Designing a minibinder against a DUF5365 family protein

The target is a DUF5365 family protein from Bacillaceae.

Target sequence: MKVVTASTPDQHDYITDLIQDLYQRVFPVFFSEEYIKKLREFKLLEIPEINDLSLMETMEVTAAFQTIISILDTLIQSGCPLGFDYVQKFTRNTTLLEKYGIDFPFHLNDFMNITDTYINTEEKRHLM

Starting binder: SEEEIEKEIEKIAYEITDLLQKLLKMFEEGKSTEKEREKIAEEILEKIEEILEVAKKSPELKESGEGVAQYFINNATFLLKKYSPDLYKKFFVN

Predicted structure:
Amino acid sequence: MKVVTASTPDQHDYITDLIQDLYQRVFPVFFSEEYIKKLREFKLLEIPEINDLSLMETMEVTAAFQTIISILDTLIQSGCPLGFDYVQKFTRNTTLLEKYGIDFPFHLNDFMNITDTYINTEEKRHLM
Amino acid sequence: SEEEIEKEIEKIAYEITDLLQKLLKMFEEGKSTEKEREKIAEEILEKIEEILEVAKKSPELKESGEGVAQYFINNATFLLKKYSPDLYKKFFVN
Repeated sequence: MKVVTASTPDQHDYITDLIQDLYQRVFPVFFSEEYIKKLREFKLLEIPEINDLSLMETMEVTAAFQTIISILDTLIQSGCPLGFDYVQKFTRNTTLLEKYGIDFPFHLNDFMNITDTYINTEEKRHLM
Repeated sequence: SEEEIEKEIEKIAYEITDLLQKLLKMFEEGKSTEKEREKIAEEILEKIEEILEVAKKSPELKESGEGVAQYFINNATFLLKKYSPDLYKKFFVN
């Protein structure tokens, strides 16, 4: 963990690190390498005017990314669909990202459907 | 005004950041007492609450203030979970 200064440039670097964590660690659990490459080519999660965000707005965006990653980590660790409270929280945070022009066009159900399919396939081979 | 409230929140945000950096340094150096670290953690939480109270002065900033508070809660919980589970449990579980 890195304690980031309140300066806006350091916060922008941290947001970039969170986005890289999504692409490098989180997305590979759900998506093929080829699909992830296409997501990068479509410039998903690009922040078009990050330098125009105030310190408060930057911290809101950071918290939204942290929360989205935390929910996806919880889904990965549990291996089971998450409750409606998680769906609402996920949607609130993706809506906040879109308010600031950051395209994240996934619903939590998209990830839960992939996880459910994957788990059912693996469980037929390795029941826990 | 809304601008004055935003500046107040930003001032508190700088203070919390300094306290988080101080607390991290205290954990890494290992020269501080548990009481000293607890005092800094308490101060961080008090200032997070202060952000929420200041943001309530403006209906337009209430939601943004909650987002800033959540940012600091995330950082504080991550730090305490890693370095002091007892303090994490004291301030965030109970």

All structures here, and all verdicts on whether binding rises, falls or holds, are computed rather than measured.

1. F78L. The starting binder is the first template, and its F78, on helix 3, rests against target M1. By the model's reckoning, this mutant binds about as well as the template. L78 only grazes target M1 and Y14, but binder K82 picks up M1, which may offset the lost ring. The template stays.

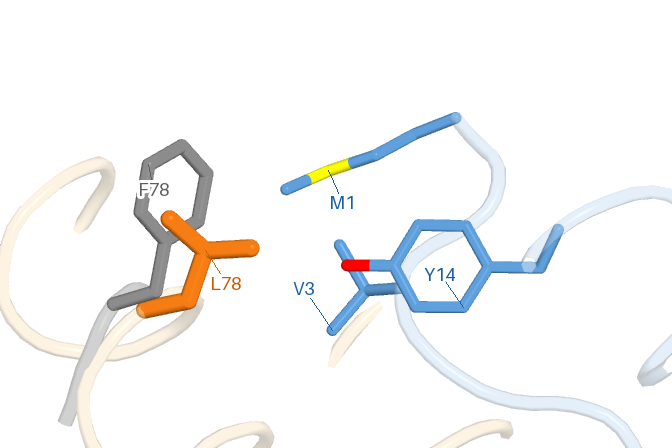
F78L near target M1, V3 and Y14, with the old side chain in gray, the new one in orange and target residues in blue. Throughout, dashed lines are the polar contacts of just the one model drawn; the discussion ignores those that don't recur across predictions.

2. L24F+Y71W. Binder L24, on helix 1, has no lasting target contact, while Y71, on helix 3, hydrogen-bonds to target Q11 and lies against Q11, M59 and T62. The computed effect on binding is strongly negative. The model finds no convincing way to dock the mutant. Tryptophan may be too bulky for the tyrosine's site, though either swap could be responsible, and both are dropped.

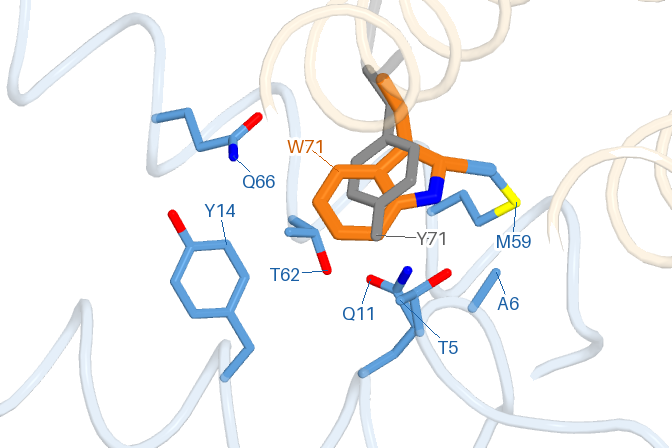
Y71W with target Q11, M59, T62 and Q66.

3. L79K. Binder L79, on helix 3, does not consistently reach the target. With this swap, the binder is predicted to hold the target less firmly than the template does. K79 reaches target V3, but binder T17 loses target A6. The leucine may support the binder's own packing in a way a charged side chain cannot, and it stays.

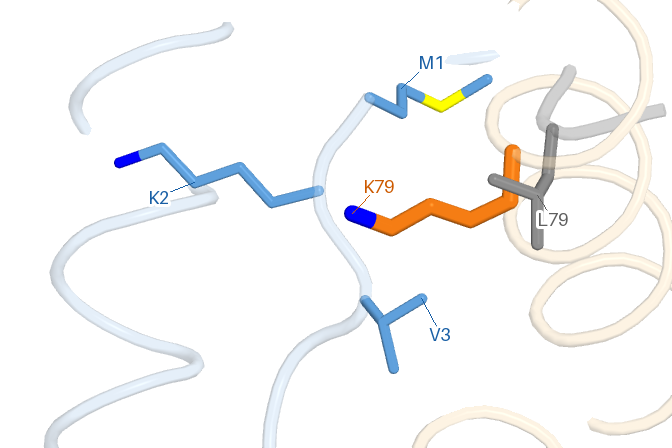
L79K beside target M1, K2 and V3.

4. L61Y+V68D. On binder helix 3, L61 brushes target M56, and V68 sits against M56 and M59. Predicted binding falls far below the template's. No reliable complex emerges, and neither swap is kept. Burying a carboxylate against two methionines is probably costly, although the larger residue at 61 could contribute.

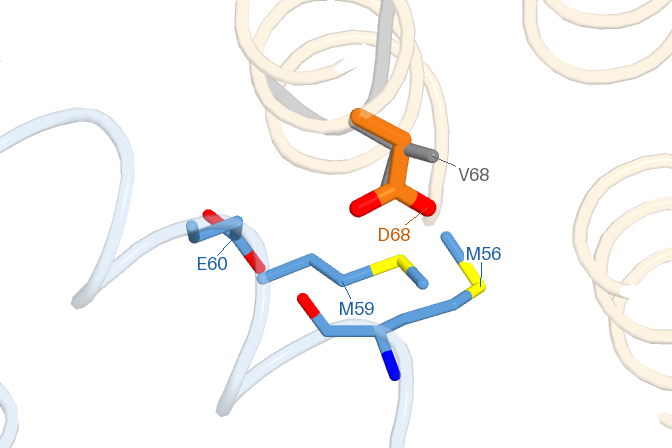
V68D, laid onto the template's pose, with target M56, M59 and E60.

5. N75F+L79F. Binder N75, on helix 3, lightly touches target M1 and Q66, while L79 has no regular partner on the target. The model rates this mutant a much weaker binder than the template. Its placement is uncertain, so contacts offer no explanation, but two new rings a helical turn apart may crowd this face. The template is unchanged.

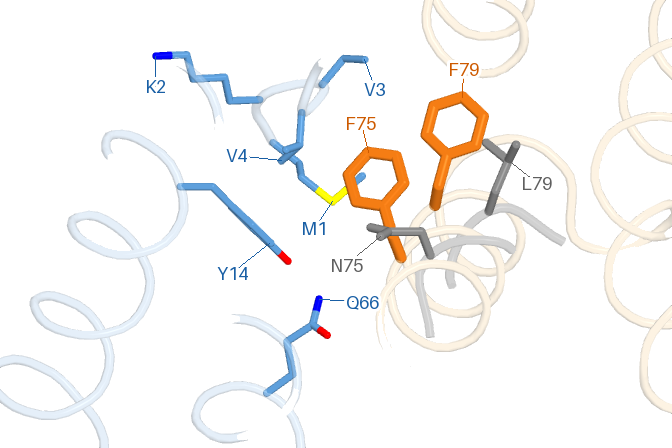
N75F+L79F with target M1, V3, Y14 and Q66.

6. Q21F+V68L. Binder Q21, on helix 1, skims target V3, V4 and T5, and V68 contacts target M56 and M59. Against the template, the computed outcome is sharply negative. The model cannot settle on a bound arrangement, and both swaps are discarded. Leucine preserves hydrophobicity at 68, so shape may matter there too, unless the ring at 21 is the cause.

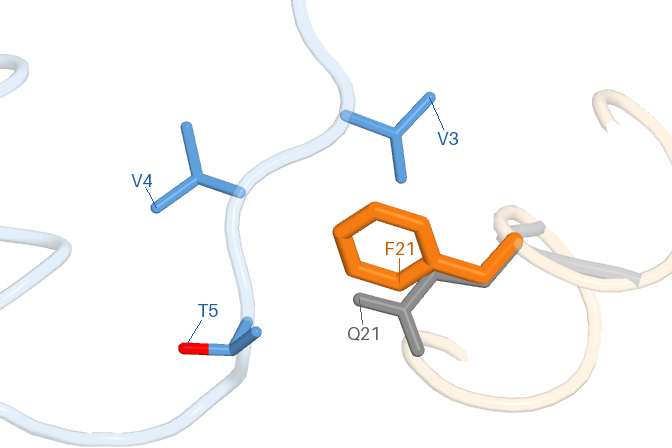
Q21F, laid onto the template's pose, with target V3, V4 and T5.

7. S64L. Binder S64, on helix 3, hydrogen-bonds to target E60. The mutant is expected to hold the target about as firmly as the template. L64 lies against target M56, E57 and E60, while binder E10 gains M56 and A13 loses M59. Trading the hydrogen bond for packing looks like an even exchange, and the serine stays.

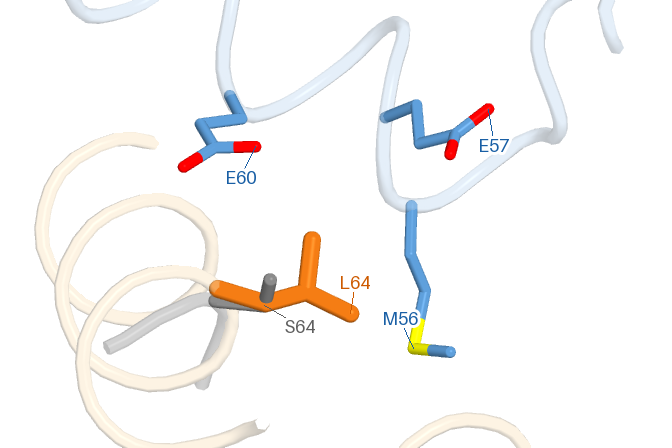
S64L with target M56, E57 and E60.

8. T17L. Binder T17, on helix 1, rests on target T5 and A6. Predicted binding goes up. The binder repositions, and L17 meets L45 and I47 in a target loop. Binder Y71 gives up target Q11 for contact with I47 and a hydrogen bond to the E46 backbone, while binder N74 bonds to the target A63 backbone. The binder's Y14 loses target A6, and its S64 loses the bond to E60. A longer nonpolar side chain probably suits the hydrophobic loop well enough to outweigh these losses. This mutant becomes the template.

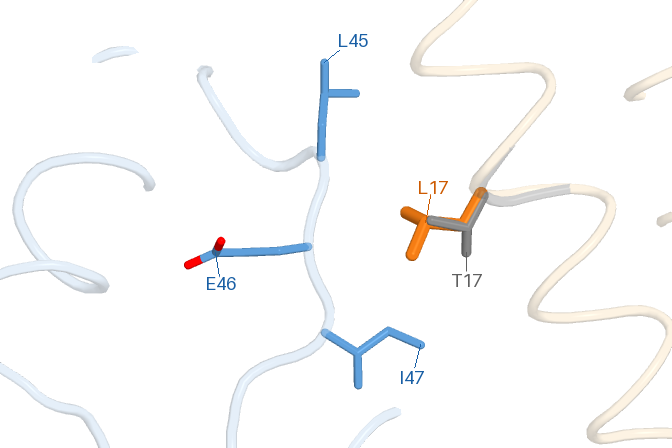
T17L with target L45, E46 and I47, the old binder laid onto the new pose.

9. L17M+K82E. Binder L17 contacts target L45 and I47, and K82, on helix 3, just reaches target E41. By the model's reckoning, this is a stronger binder than the template. M17 keeps I47, and E82 has no stable partner. Binder L24 gains target L44, while Y71 and N75 add hydrogen bonds to the backbone of target I47 and L45, respectively. Flexible methionine may let the loop sit closer, but the swaps cannot be credited separately. Both carry forward.

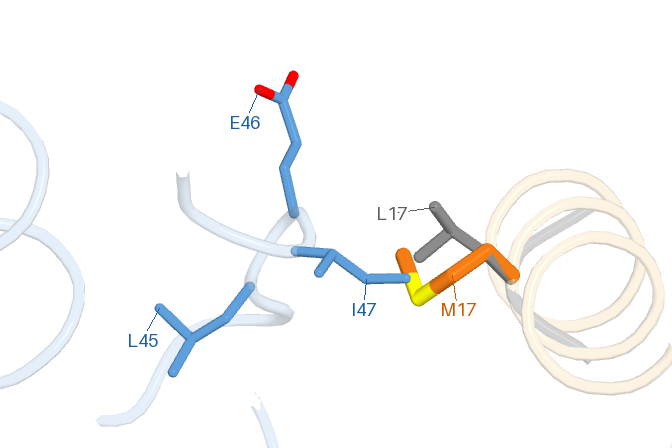
L17M with target L45, E46 and I47.

10. M17E+V68M. Binder M17 leans on target I47, and V68 on target M56 and M59. The computed effect is strongly negative relative to the template. The binder moves, leaving E17 faintly touching target T5 and A6. Binder L24 loses target L44, and Y71 trades its E46 backbone bond for the earlier one to Q11. Since M68 keeps both methionine contacts, a charge facing the hydrophobic loop is the likelier cause, though it is not isolated. Neither swap is kept.

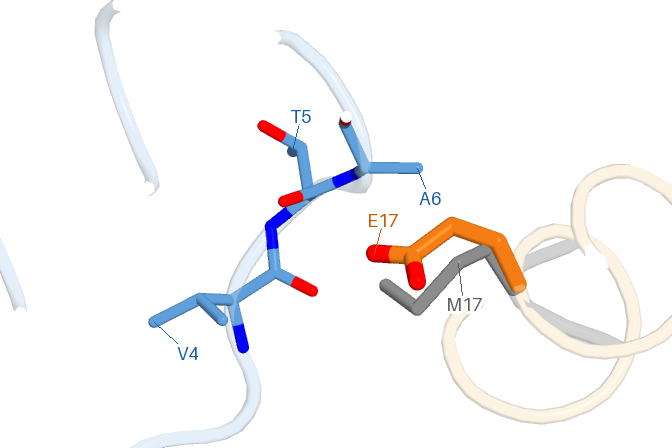
M17E with target V4, T5 and A6, the old binder laid onto the new pose.

11. L24F. In the current template, binder L24 sits against target L44. With phenylalanine there, the modelled grip is looser. F24 contacts target L45 instead and binder M17 gains E46, but binder L61 loses M56 and Y71 loses its bond to the I47 backbone. The rigid ring seems to disturb the fit along the loop, so the template stands.

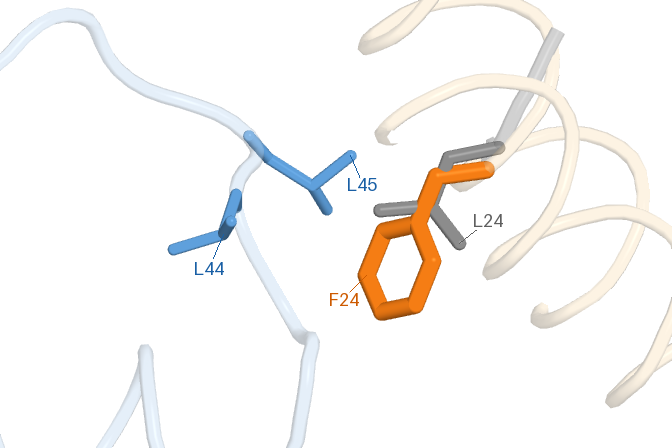
L24F with target L44 and L45.

12. S64H+Y71L. Binder S64 now only brushes target M56 and E60. Y71 hydrogen-bonds to the backbone of target L45, E46 and I47 and nestles among I47, M59, T62 and A63. Predicted binding drops steeply from the template's. No dependable docking is found, and both swaps are dropped. Position 64 tolerated leucine in the earlier pose, so I suspect the missing ring at 71, though the histidine is untested alone.

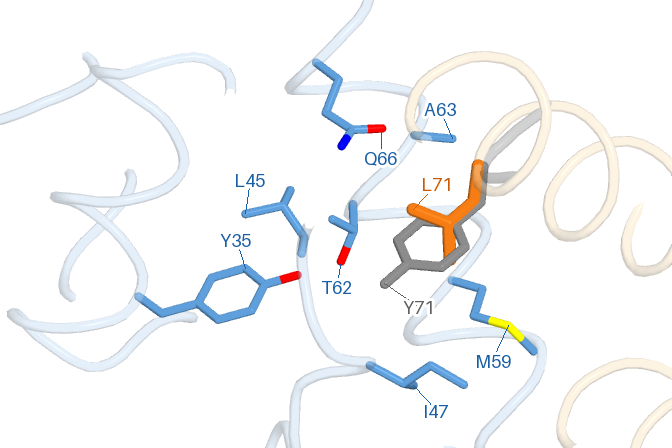
Y71L, laid onto the template's pose, with target L45, I47, M59, T62 and A63.

13. Y14K+F72I. Binder Y14, on helix 1, covers target I47 and L55, and F72, on helix 3, meets target M59. The model makes this a far weaker binder than the template. K14 keeps only L55, and I72 loses touch with the target. The binder slides, its E6 and E10 hydrogen-bonding to target S54 and the M56 backbone, while its M17, L24 and L61 lose their hydrophobic partners. The new polar contacts apparently cannot replace the lost packing, and both rings stay.

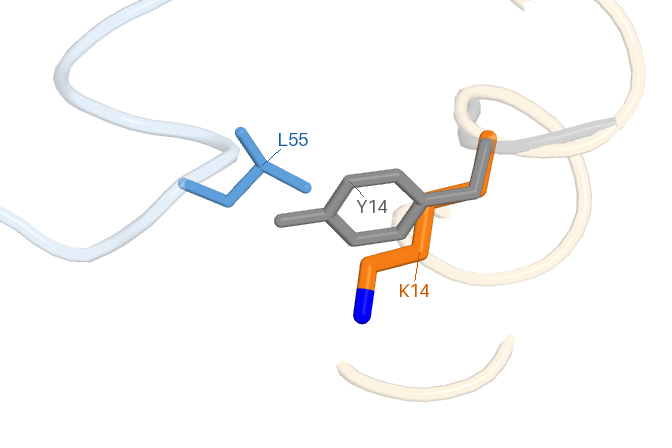
Y14K with target L55, the old binder laid onto the new pose.

14. L24Q+Y71F. Binder L24 touches target L44, while Y71 bonds to the target loop's backbone and contacts I47, M59, T62 and A63. Against the template, the computed outcome is positive. Q24 still meets L44, and F71 retains I47, M59 and T62 without the hydrogen bonds. The ring seems to matter more than its hydroxyl, which may be costly to bury, but the contacts do not really explain the gain or show which swap supplies it. The pair becomes the template.

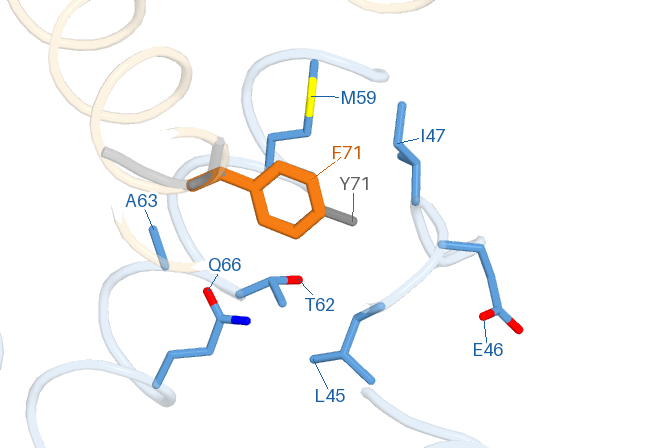
Y71F with target L45, E46, I47, M59 and T62.

15. F71Y+F78Q. Binder F71 lies against target I47, M59 and T62, and F78 now rests on target F42 and K43. The mutant is predicted to hold the target less firmly than the template. The binder swings back toward the target's N-terminus, with Y71 bonding to Q11 and Q78 touching M1, while binder Y14 and M17 both lose I47. Losing the ring at 78 may release the loop, and the restored hydroxyl may favor the old placement. Neither swap is kept.

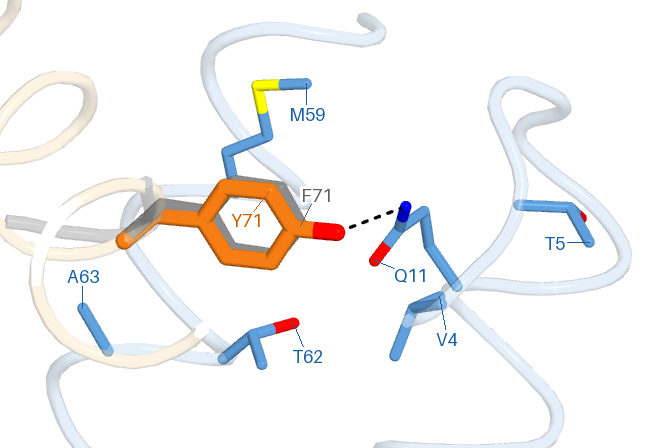
F71Y with target Q11, M59 and T62, the old binder laid onto the new pose.

16. I16T+K35E. Neither binder I16, on helix 1, nor K35, on helix 2, has a lasting target contact. Predicted binding rises above the template's. The new residues also stay clear of the target, but neighboring binder M17 adds target L44 and E46. A small adjustment within the binder could be responsible, though the contacts leave the cause open. Both swaps are kept.

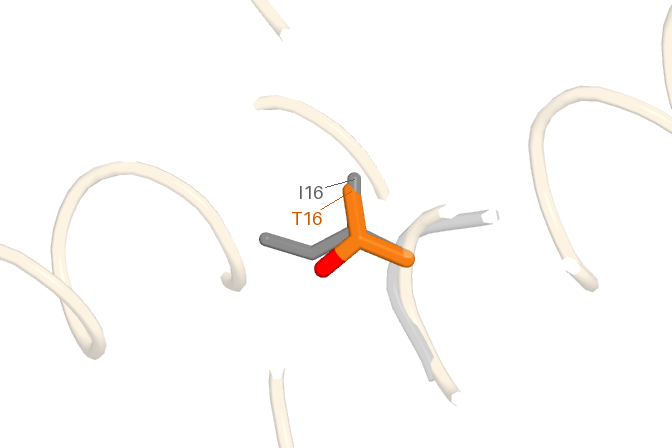
I16T, with no target residue close enough to be drawn.

The best design overall is I16T+T17M+L24Q+K35E+Y71F+K82E relative to the start. It is predicted to bind far better than the starting binder, with a confidently modelled interface.

Final binder: SEEEIEKEIEKIAYETMDLLQKLQKMFEEGKSTEEEREKIAEEILEKIEEILEVAKKSPELKESGEGVAQFFINNATFLLKEYSPDLYKKFFVN

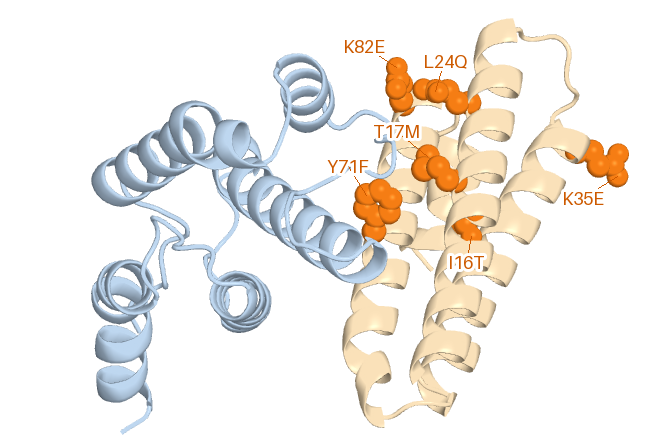
The whole final complex, with the target in pale blue, the binder in pale orange and side chains that differ from the start as orange spheres.

The predictions favor a binder that covers both the target's helical patch around L55, M56, M59 and T62 and its loop from F42 to I47. Binder I9, A13, L61, V68 and F72 give the two methionines nonpolar company. For the loop, the clearest preference is a long hydrophobic side chain at binder 17, leucine or methionine, supported by L20 and Q24 against target L44. Aromatic rings look useful at binder 14 and 71, which bridge loop and helix, and at 78, against target F42.

Polar contacts complete the modelled interface. Binder S64 bonds to target E60, N74 to Q66, T67 and the A63 backbone, and N75 to the L45 backbone, while binder E82 forms a salt bridge with target K43.

The predictions disfavor phenylalanine at binder 24 and lysine at 79, each tested alone. On the less certain evidence of paired swaps, they also argue against charge at 14, 17 or 68, enlarging V68, tryptophan or leucine at 71, added rings at 21, 61, 75 or 79, isoleucine at 72 and glutamine at 78.